Engineer: The target is an SH2 domain-containing protein from Euteleosteomorpha: MPNQQPWYHSNITRSKAEDLLSKAARDGSFLIRDSESIQGAYALCVLYQKCVYTYRILPSEHMKLSVQASEGVPIRFFSVLPELVDAYYNPNMGLVTHLQYSVQR

The starting minibinder is: QSLAELEIDAALERLRRMYDEKPAEIKEAVADGGIGSSEPYREFIRVAVEELRKRGVNMSYLEVERLFYRAVMNGKIEEFLEAIKEKMSQ

Backbone model:
Amino acid sequence: MPNQQPWYHSNITRSKAEDLLSKAARDGSFLIRDSESIQGAYALCVLYQKCVYTYRILPSEHMKLSVQASEGVPIRFFSVLPELVDAYYNPNMGLVTHLQYSVQR
Amino acid sequence: QSLAELEIDAALERLRRMYDEKPAEIKEAVADGGIGSSEPYREFIRVAVEELRKRGVNMSYLEVERLFYRAVMNGKIEEFLEAIKEKMSQ
């Protein structure tokens, strides 16, 4: 079944994700990929000022998802990736910039 | 060499020593392609925030973390130290 979420890029590498985001070139461009190192985890990749900032999306107890937060940022839990993405379109959630432009497959 | 310049140099040397002593733990955020979560990493950012504050530069943890992440993505801790020095010298 094809993925219904265009910002989700299965099976791409960190290097490929960085290439896609650099070509998009707009601050707030983002995508989600699978983690290369942690099974069941994802990586949220956000472009800001020509640098790709990557945040781990980790599974927790009870099958929730959370963005691995910087110190001082409250940890938020979501049931599914689309819910997480919707929340992170809002500014001041602790990312380098809020999500603005999905980079589609 | 002014007292202020000597104090800035001492702050930068402290940060370099912390980084050199535990580079793997402090680089965690960028080695795995993500923002760091280890205590040595968080302590390093906190010390940078405090050294800036001592010189009257009020930067948040998040702002300093962004500078560090960018520097390590470029492969050079020196870019972070130069950015910190520039902030302290304004």
């Amino acid at each position: 079944m094809p993925n219904q979420q265009p910002w989700y890029h299965s099976n791409i590498t960190r290097s490929k994700a960085e290439d896609l985001l650099s070509k998009a070139a707009r601050d707030g461009s983002f995508l989600i990929r699978d983690s290369e190192s942690i099974q069941g985890a994802y990586a949220l990749c956000v472009l800001y000022q020509k640098c790709v900032y990557t945040y781990r999306i980790l599974p927790s107890e009870h099958m929730k998802l959370s963005v691995q937060a910087s110190e001082g940022v409250p940890i938020r839990f979501f049931s599914v990736l689309p819910e997480l993405v919707d929340a992170y379109y809002n500014p001041n959630m602790g990312l380098v910039t809020h999500l603005q432009y999905s980079v589609q497959r | 060499q002014s007292l202020a310049e000597l104090e800035i140099d001492a702050a930068l040397e402290r940060l370099r020593r912390m980084y050199d002593e535990k580079p793997a733990e402090i680089k965690e955020a960028v080695a795995d392609g993500g923002i760091g979560s280890s205590e040595p990493y968080r302590e390093f950012i906190r010390v940078a925030v405090e050294e800036l504050r001592k010189r009257g530069v009020n930067m948040s943890y998040l702002e300093v973390e962004r500078l560090f992440y960018r520097a390590v993505m470029n492969g050079k801790i020196e870019e972070f130290l130069e950015a910190i020095k520039e902030k302290m010298s304004q």

Analyst: Every structure and binding outcome here is a prediction from modeling, not a measurement.

Engineer: The first step is D32Y/R70W. Binder Asp32 salt-bridges target Arg56 and hydrogen-bonds to Ser37, while binder Arg70 bonds to the target's Gln49 backbone. What happens?

Analyst: The predicted effect is strongly negative, and no reliable pose emerges. Trading charged side chains for aromatics probably sacrifices those polar contacts, though neither mutation can be blamed alone.

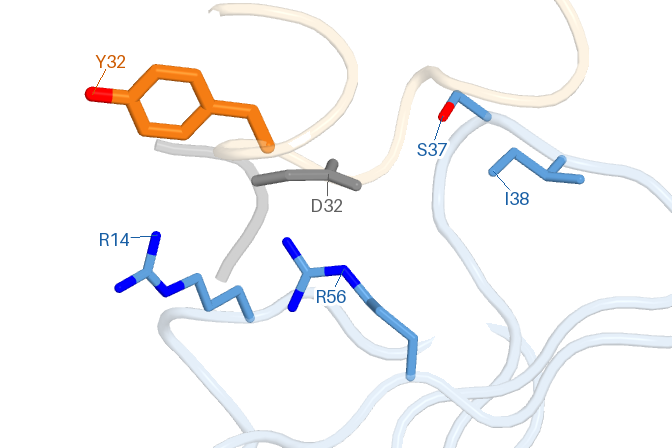
D32Y near target Arg14, Ser37, Ile38 and Arg56, with the old side chain gray, the new one orange and target residues blue. Only one of the repeated predictions is pictured each time, with dashes for its possible hydrogen bonds; a bond that most other predictions lack is treated as absent in the text.

Engineer: What about A31L, where the binder's helix 2 only grazes target Arg14?

Analyst: It is expected to reduce affinity sharply. The binder finds no convincing placement, perhaps because leucine is too bulky here.

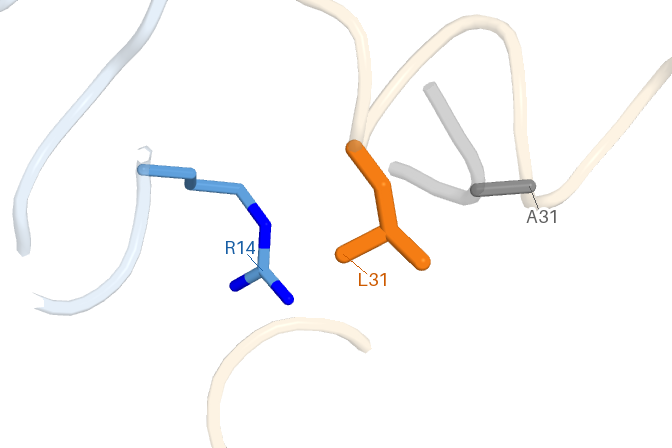
A31L beside target Arg14.

Engineer: And Y69D? Binder Tyr69, in helix 4, rests on target Cys51 and Tyr53 and hydrogen-bonds to the Thr54 backbone.

Analyst: Predicted affinity falls steeply, leaving the pose uncertain. Aspartate likely cannot match the ring's coverage of that strand or the hydroxyl's reach.

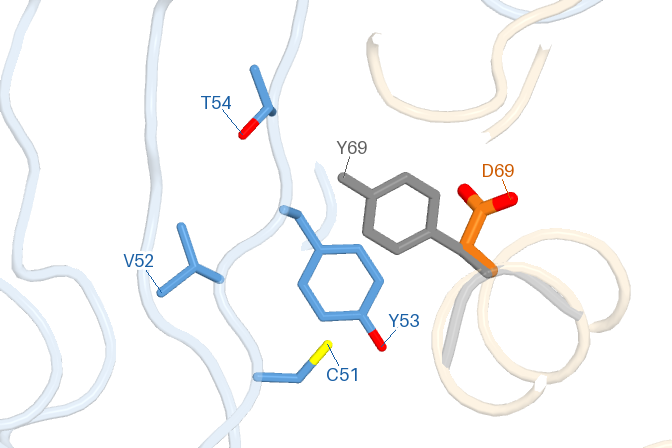
Y69D, overlaid on the earlier pose, with target Cys51, Val52, Tyr53 and Thr54.

Engineer: Next is R46K, in helix 3. Binder Arg46 lies against target Glu71 in a salt bridge.

Analyst: The predicted effect is positive, making this the incumbent. Lysine keeps both the packing and the bridge, while binder Arg66 loses its bond to the target's Leu95 backbone. The contacts don't explain the gain.

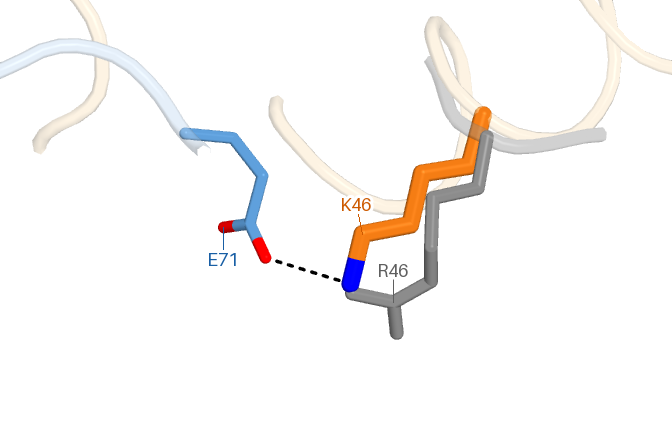
R46K beside target Glu71.

Engineer: How about R70E? Binder Arg70 now hydrogen-bonds to target Gln49 and leans on Cys51.

Analyst: The predicted effect is heavily negative. Glutamate packs on Cys51 and Tyr53 and bonds to Tyr53 instead of Gln49. Elsewhere, binder Tyr69 gains a bond to the target's Val52 backbone, and binder Leu62 leaves target Val73. Losing arginine's charge or reach may unsettle the helix's fit.

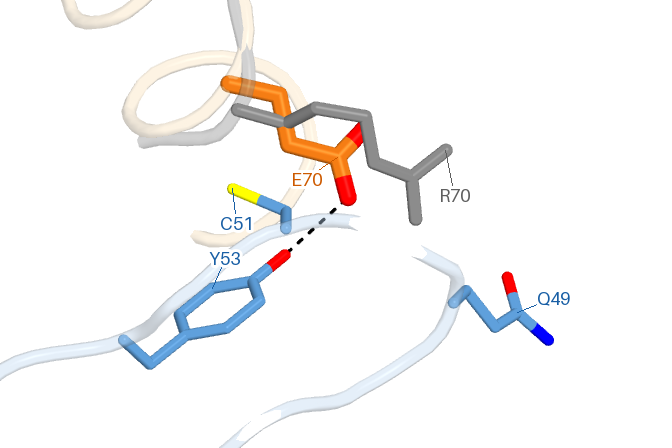
R70E with target Gln49, Cys51 and Tyr53.

Engineer: What does K46G do, given binder Lys46's salt bridge to target Glu71?

Analyst: It is expected to reduce affinity greatly, with no dependable pose. Glycine cannot form the bridge and may also loosen the helix.

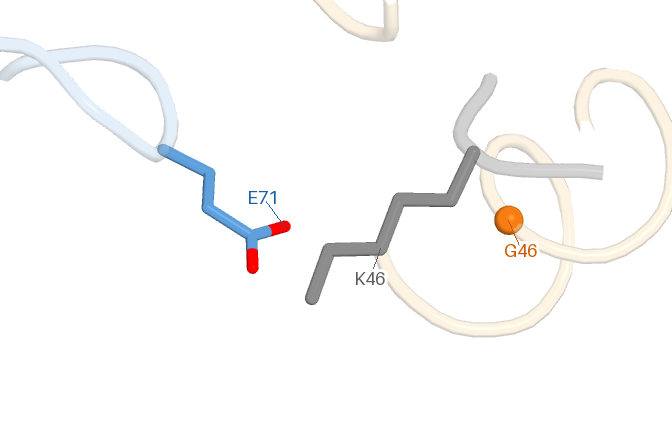
K46G beside target Glu71.

Engineer: Take Y61K/R70M, both in helix 4. Binder Tyr61 packs against target Glu71, and Arg70 still meets Gln49 and Cys51.

Analyst: The predicted effect is again strongly negative, and the complex is unresolved. Losing the ring, the arginine or both could be responsible.

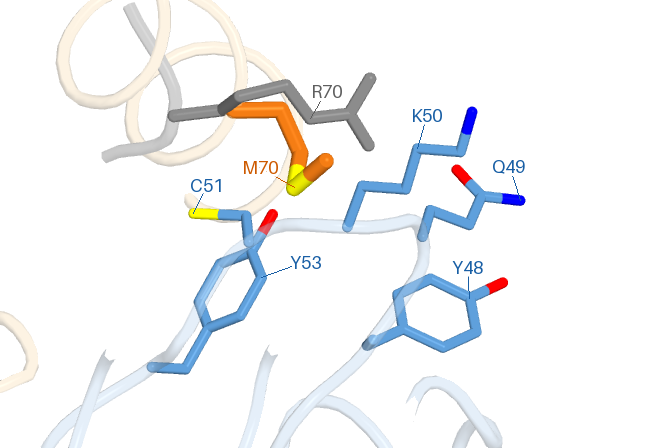
R70M, overlaid on the earlier pose, with target Tyr48, Gln49, Lys50, Cys51 and Tyr53.

Engineer: And G36D, at a binder loop glycine that just brushes target Gln68?

Analyst: Expected affinity drops substantially. Aspartate hardly meets Gln68 either, so contacts offer little explanation. The loop may need glycine's flexibility, or the new charge may sit poorly near target Glu71.

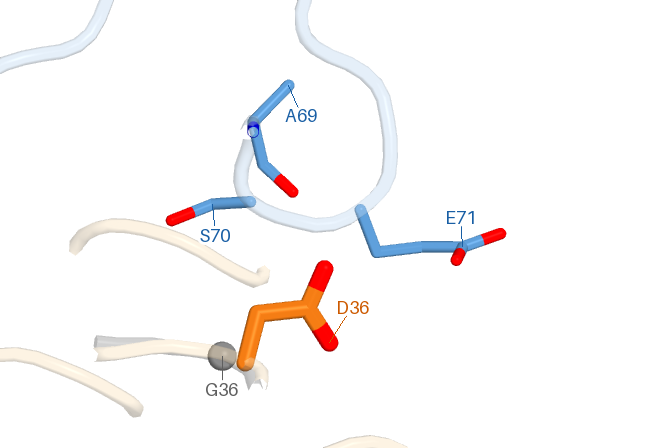
G36D near target Ala69, Ser70 and Glu71.

Engineer: Now L62M/M88L. Binder Leu62, in helix 4, packs on target Val73, while Met88, in helix 5, has no lasting target contact.

Analyst: The pair is expected to enhance affinity and joins Lys46 in the incumbent. Met62 settles against target Ser70 and Gly94, and Leu88 stays off the interface. Binder Val30 and Arg66 lose hydrogen bonds to target Arg14 and Val96, respectively. Flexible methionine may fit those loops better, but neither mutation is tested alone.

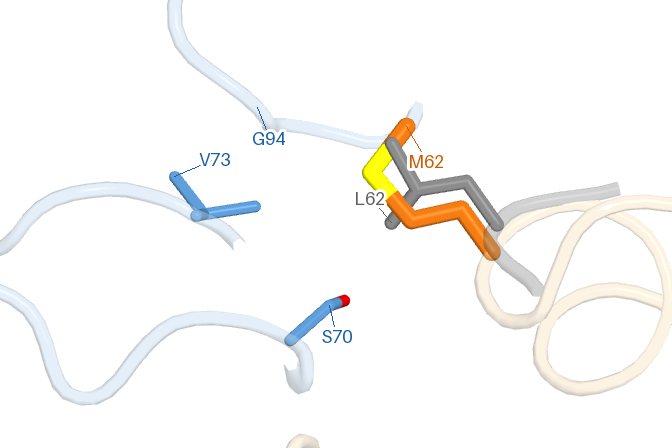
L62M with target Ser70, Val73 and Gly94.

Engineer: What of I26L/I35K? Binder Ile26, in helix 2, makes no steady target contact. Loop residue Ile35 pairs backbones with target Thr54 and packs on Tyr55.

Analyst: The predicted effect is severely negative, without a trustworthy pose. Lysine may suit Tyr55 poorly and be repelled by target Arg56, although I26L could also disturb the binder's fold.

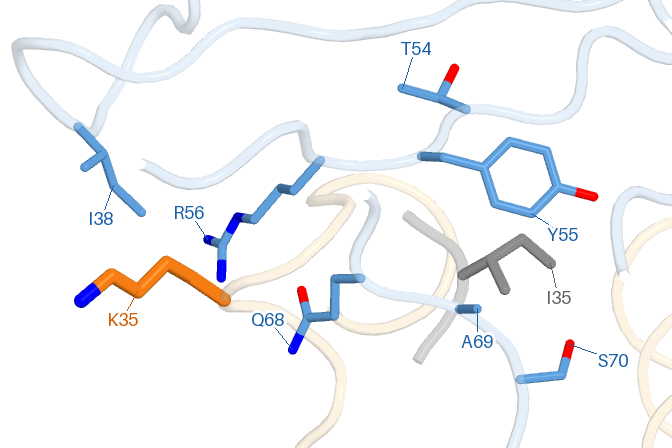
I35K, overlaid on the earlier pose, among target Ile38, Thr54, Tyr55, Arg56 and Gln68 through Ser70.

Engineer: And A31L on this incumbent, where binder Ala31's backbone hydrogen-bonds to target Arg14?

Analyst: It is once more expected to reduce affinity sharply. Leucine packs on Arg14, and binder Asp32 and Gly33 gain backbone bonds to target Arg56. But the binder's Ile35, Met62 and Arg66 lose their links to target Thr54, Gly94 and Tyr53, respectively. The extra bulk seems to shift the whole interface.

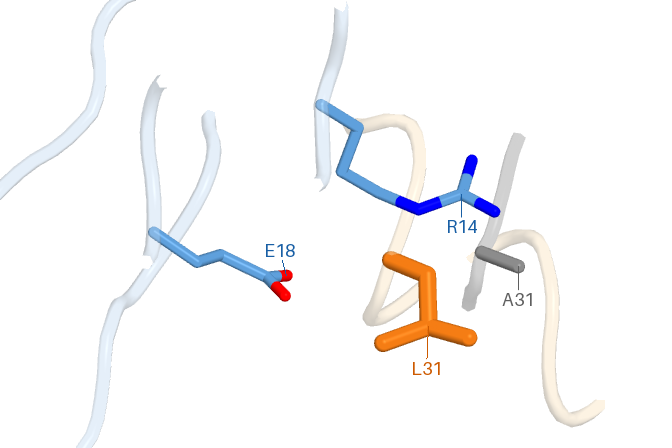
A31L near target Arg14 and Glu18.

Engineer: How does M73K fare? Binder Met73, in helix 4, lies against target Cys51.

Analyst: The predicted effect is positive, so Lys73 is carried forward. It salt-bridges target Glu18, which probably outweighs the lost packing. Binder Asp32 gains a backbone bond to target Arg14 but approaches the like-charged Glu36, and binder Arg70 releases the target's Gln49 backbone.

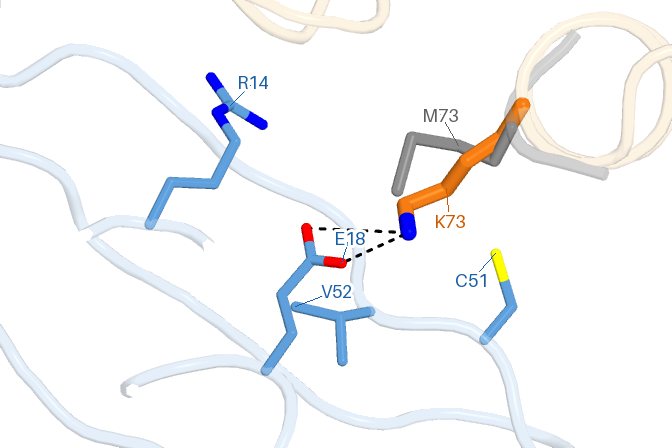
M73K with target Arg14, Glu18, Cys51 and Val52.

Engineer: Consider G33W/Y69T. Binder Gly33, in helix 2, bonds through its backbone to target Arg56. Tyr69 packs on target Tyr53 and bonds to the Thr54 backbone.

Analyst: Predicted affinity plunges, and no credible pose remains. Tryptophan may crowd the site, and threonine may be too short, like aspartate before it. Their effects can't be separated.

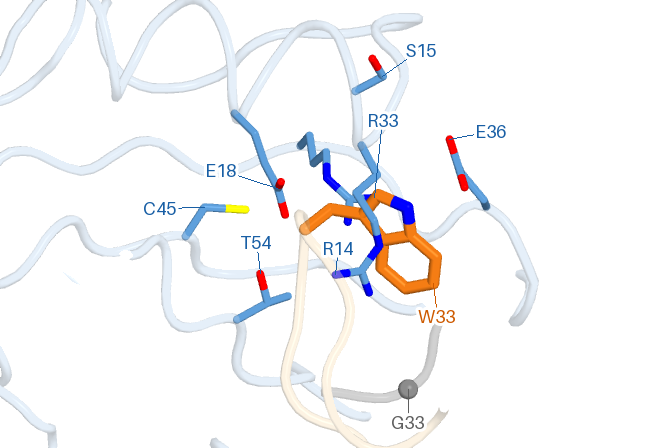
G33W, overlaid on the earlier pose, with target Arg14, Ser15, Glu18, Arg33, Glu36, Cys45 and Thr54.

Engineer: What about Y61R? Binder Tyr61 now covers target Ser70 and Glu71.

Analyst: The predicted effect is strongly negative. Arginine salt-bridges Glu71 but gives up Ser70, and the polar contacts of binder Asp32 and Gly33 rearrange. With Lys46 already pairing with Glu71, a flat ring is probably more useful than another cation.

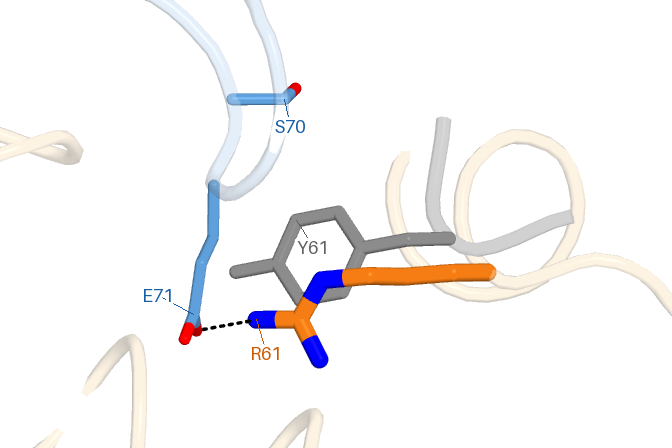
Y61R beside target Ser70 and Glu71.

Engineer: And R70W by itself, now that binder Arg70 only packs on target Cys51?

Analyst: It is expected to reduce affinity markedly. Tryptophan keeps that packing. Binder Asp32 swaps target Arg14 for Ser37 and Arg56, while binder Ile35 loses its backbone pairing with target Thr54. Local contacts don't explain the loss, but every replacement of Arg70 removes a positive charge, which may matter.

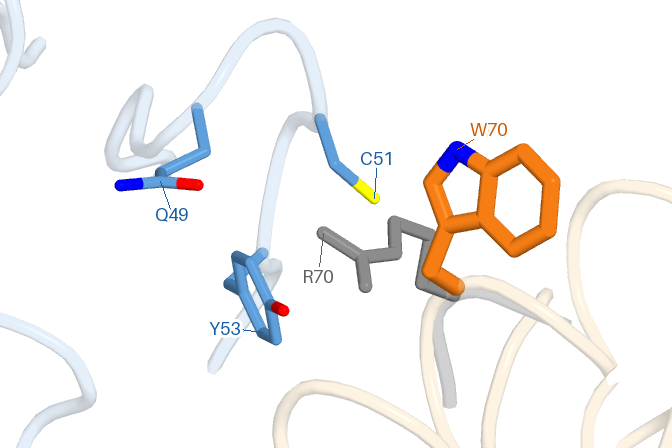
R70W with target Gln49, Cys51 and Tyr53.

Engineer: What about G33Q, at the binder glycine whose backbone bonds to target Arg56?

Analyst: The predicted effect is negative by a wide margin. Glutamine keeps that bond and adds one to target Ser37, and binder Ile35 gains packing on target Tyr53. However, binder Asp32 loses its backbone bond to target Arg14, and binder Lys73 nears that arginine's like charge. A side chain here may nudge the binder out of position.

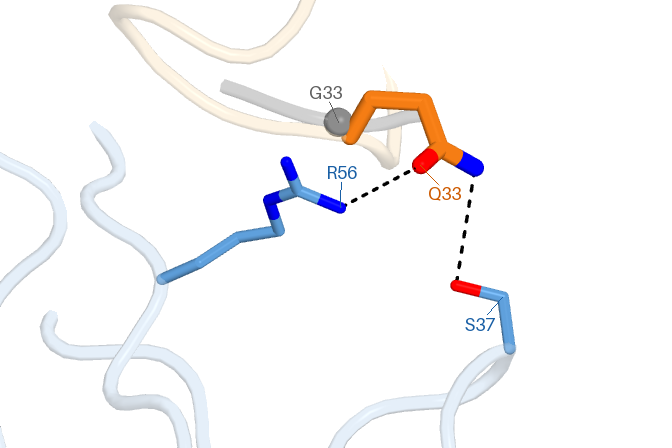
G33Q with target Ser37 and Arg56.

Engineer: Which design comes out best?

Analyst: The one carrying R46K/L62M/M73K/M88L, with a confidently modeled interface and far better predicted binding than the start: QSLAELEIDAALERLRRMYDEKPAEIKEAVADGGIGSSEPYREFIKVAVEELRKRGVNMSYMEVERLFYRAVKNGKIEEFLEAIKEKLSQ

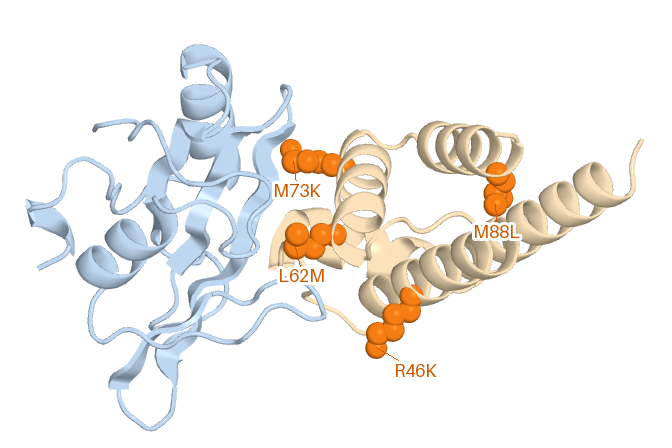
The final complex, with the target pale blue, the binder pale orange and side chains changed from the start as orange spheres.

Engineer: So what does this target want from a binder?

Analyst: The predictions favor lysines at binder positions 46 and 73, facing target Glu71 and Glu18. Along helix 4, they favor Tyr61 over target Ser70 and Glu71, Tyr69 against Tyr53 and Thr54, and Arg70 by Cys51. Met62 appears to suit target Ser70 and Gly94, though it arrives together with Leu88. Binder Glu65 and Arg66, never varied, also engage target Ser70 and Tyr53, respectively.

They also favor small residues at binder positions 31, 33 and 36, whose backbones bond to target Arg14, Arg56 and Gln68, and probably a hydrophobic Ile35 against Tyr55. Avoid bulk in that stretch, acids at 36, 69 or 70, and stripping the side chain from 46. Even a new salt bridge or hydrogen bond can accompany lower predicted affinity when the surrounding fit shifts.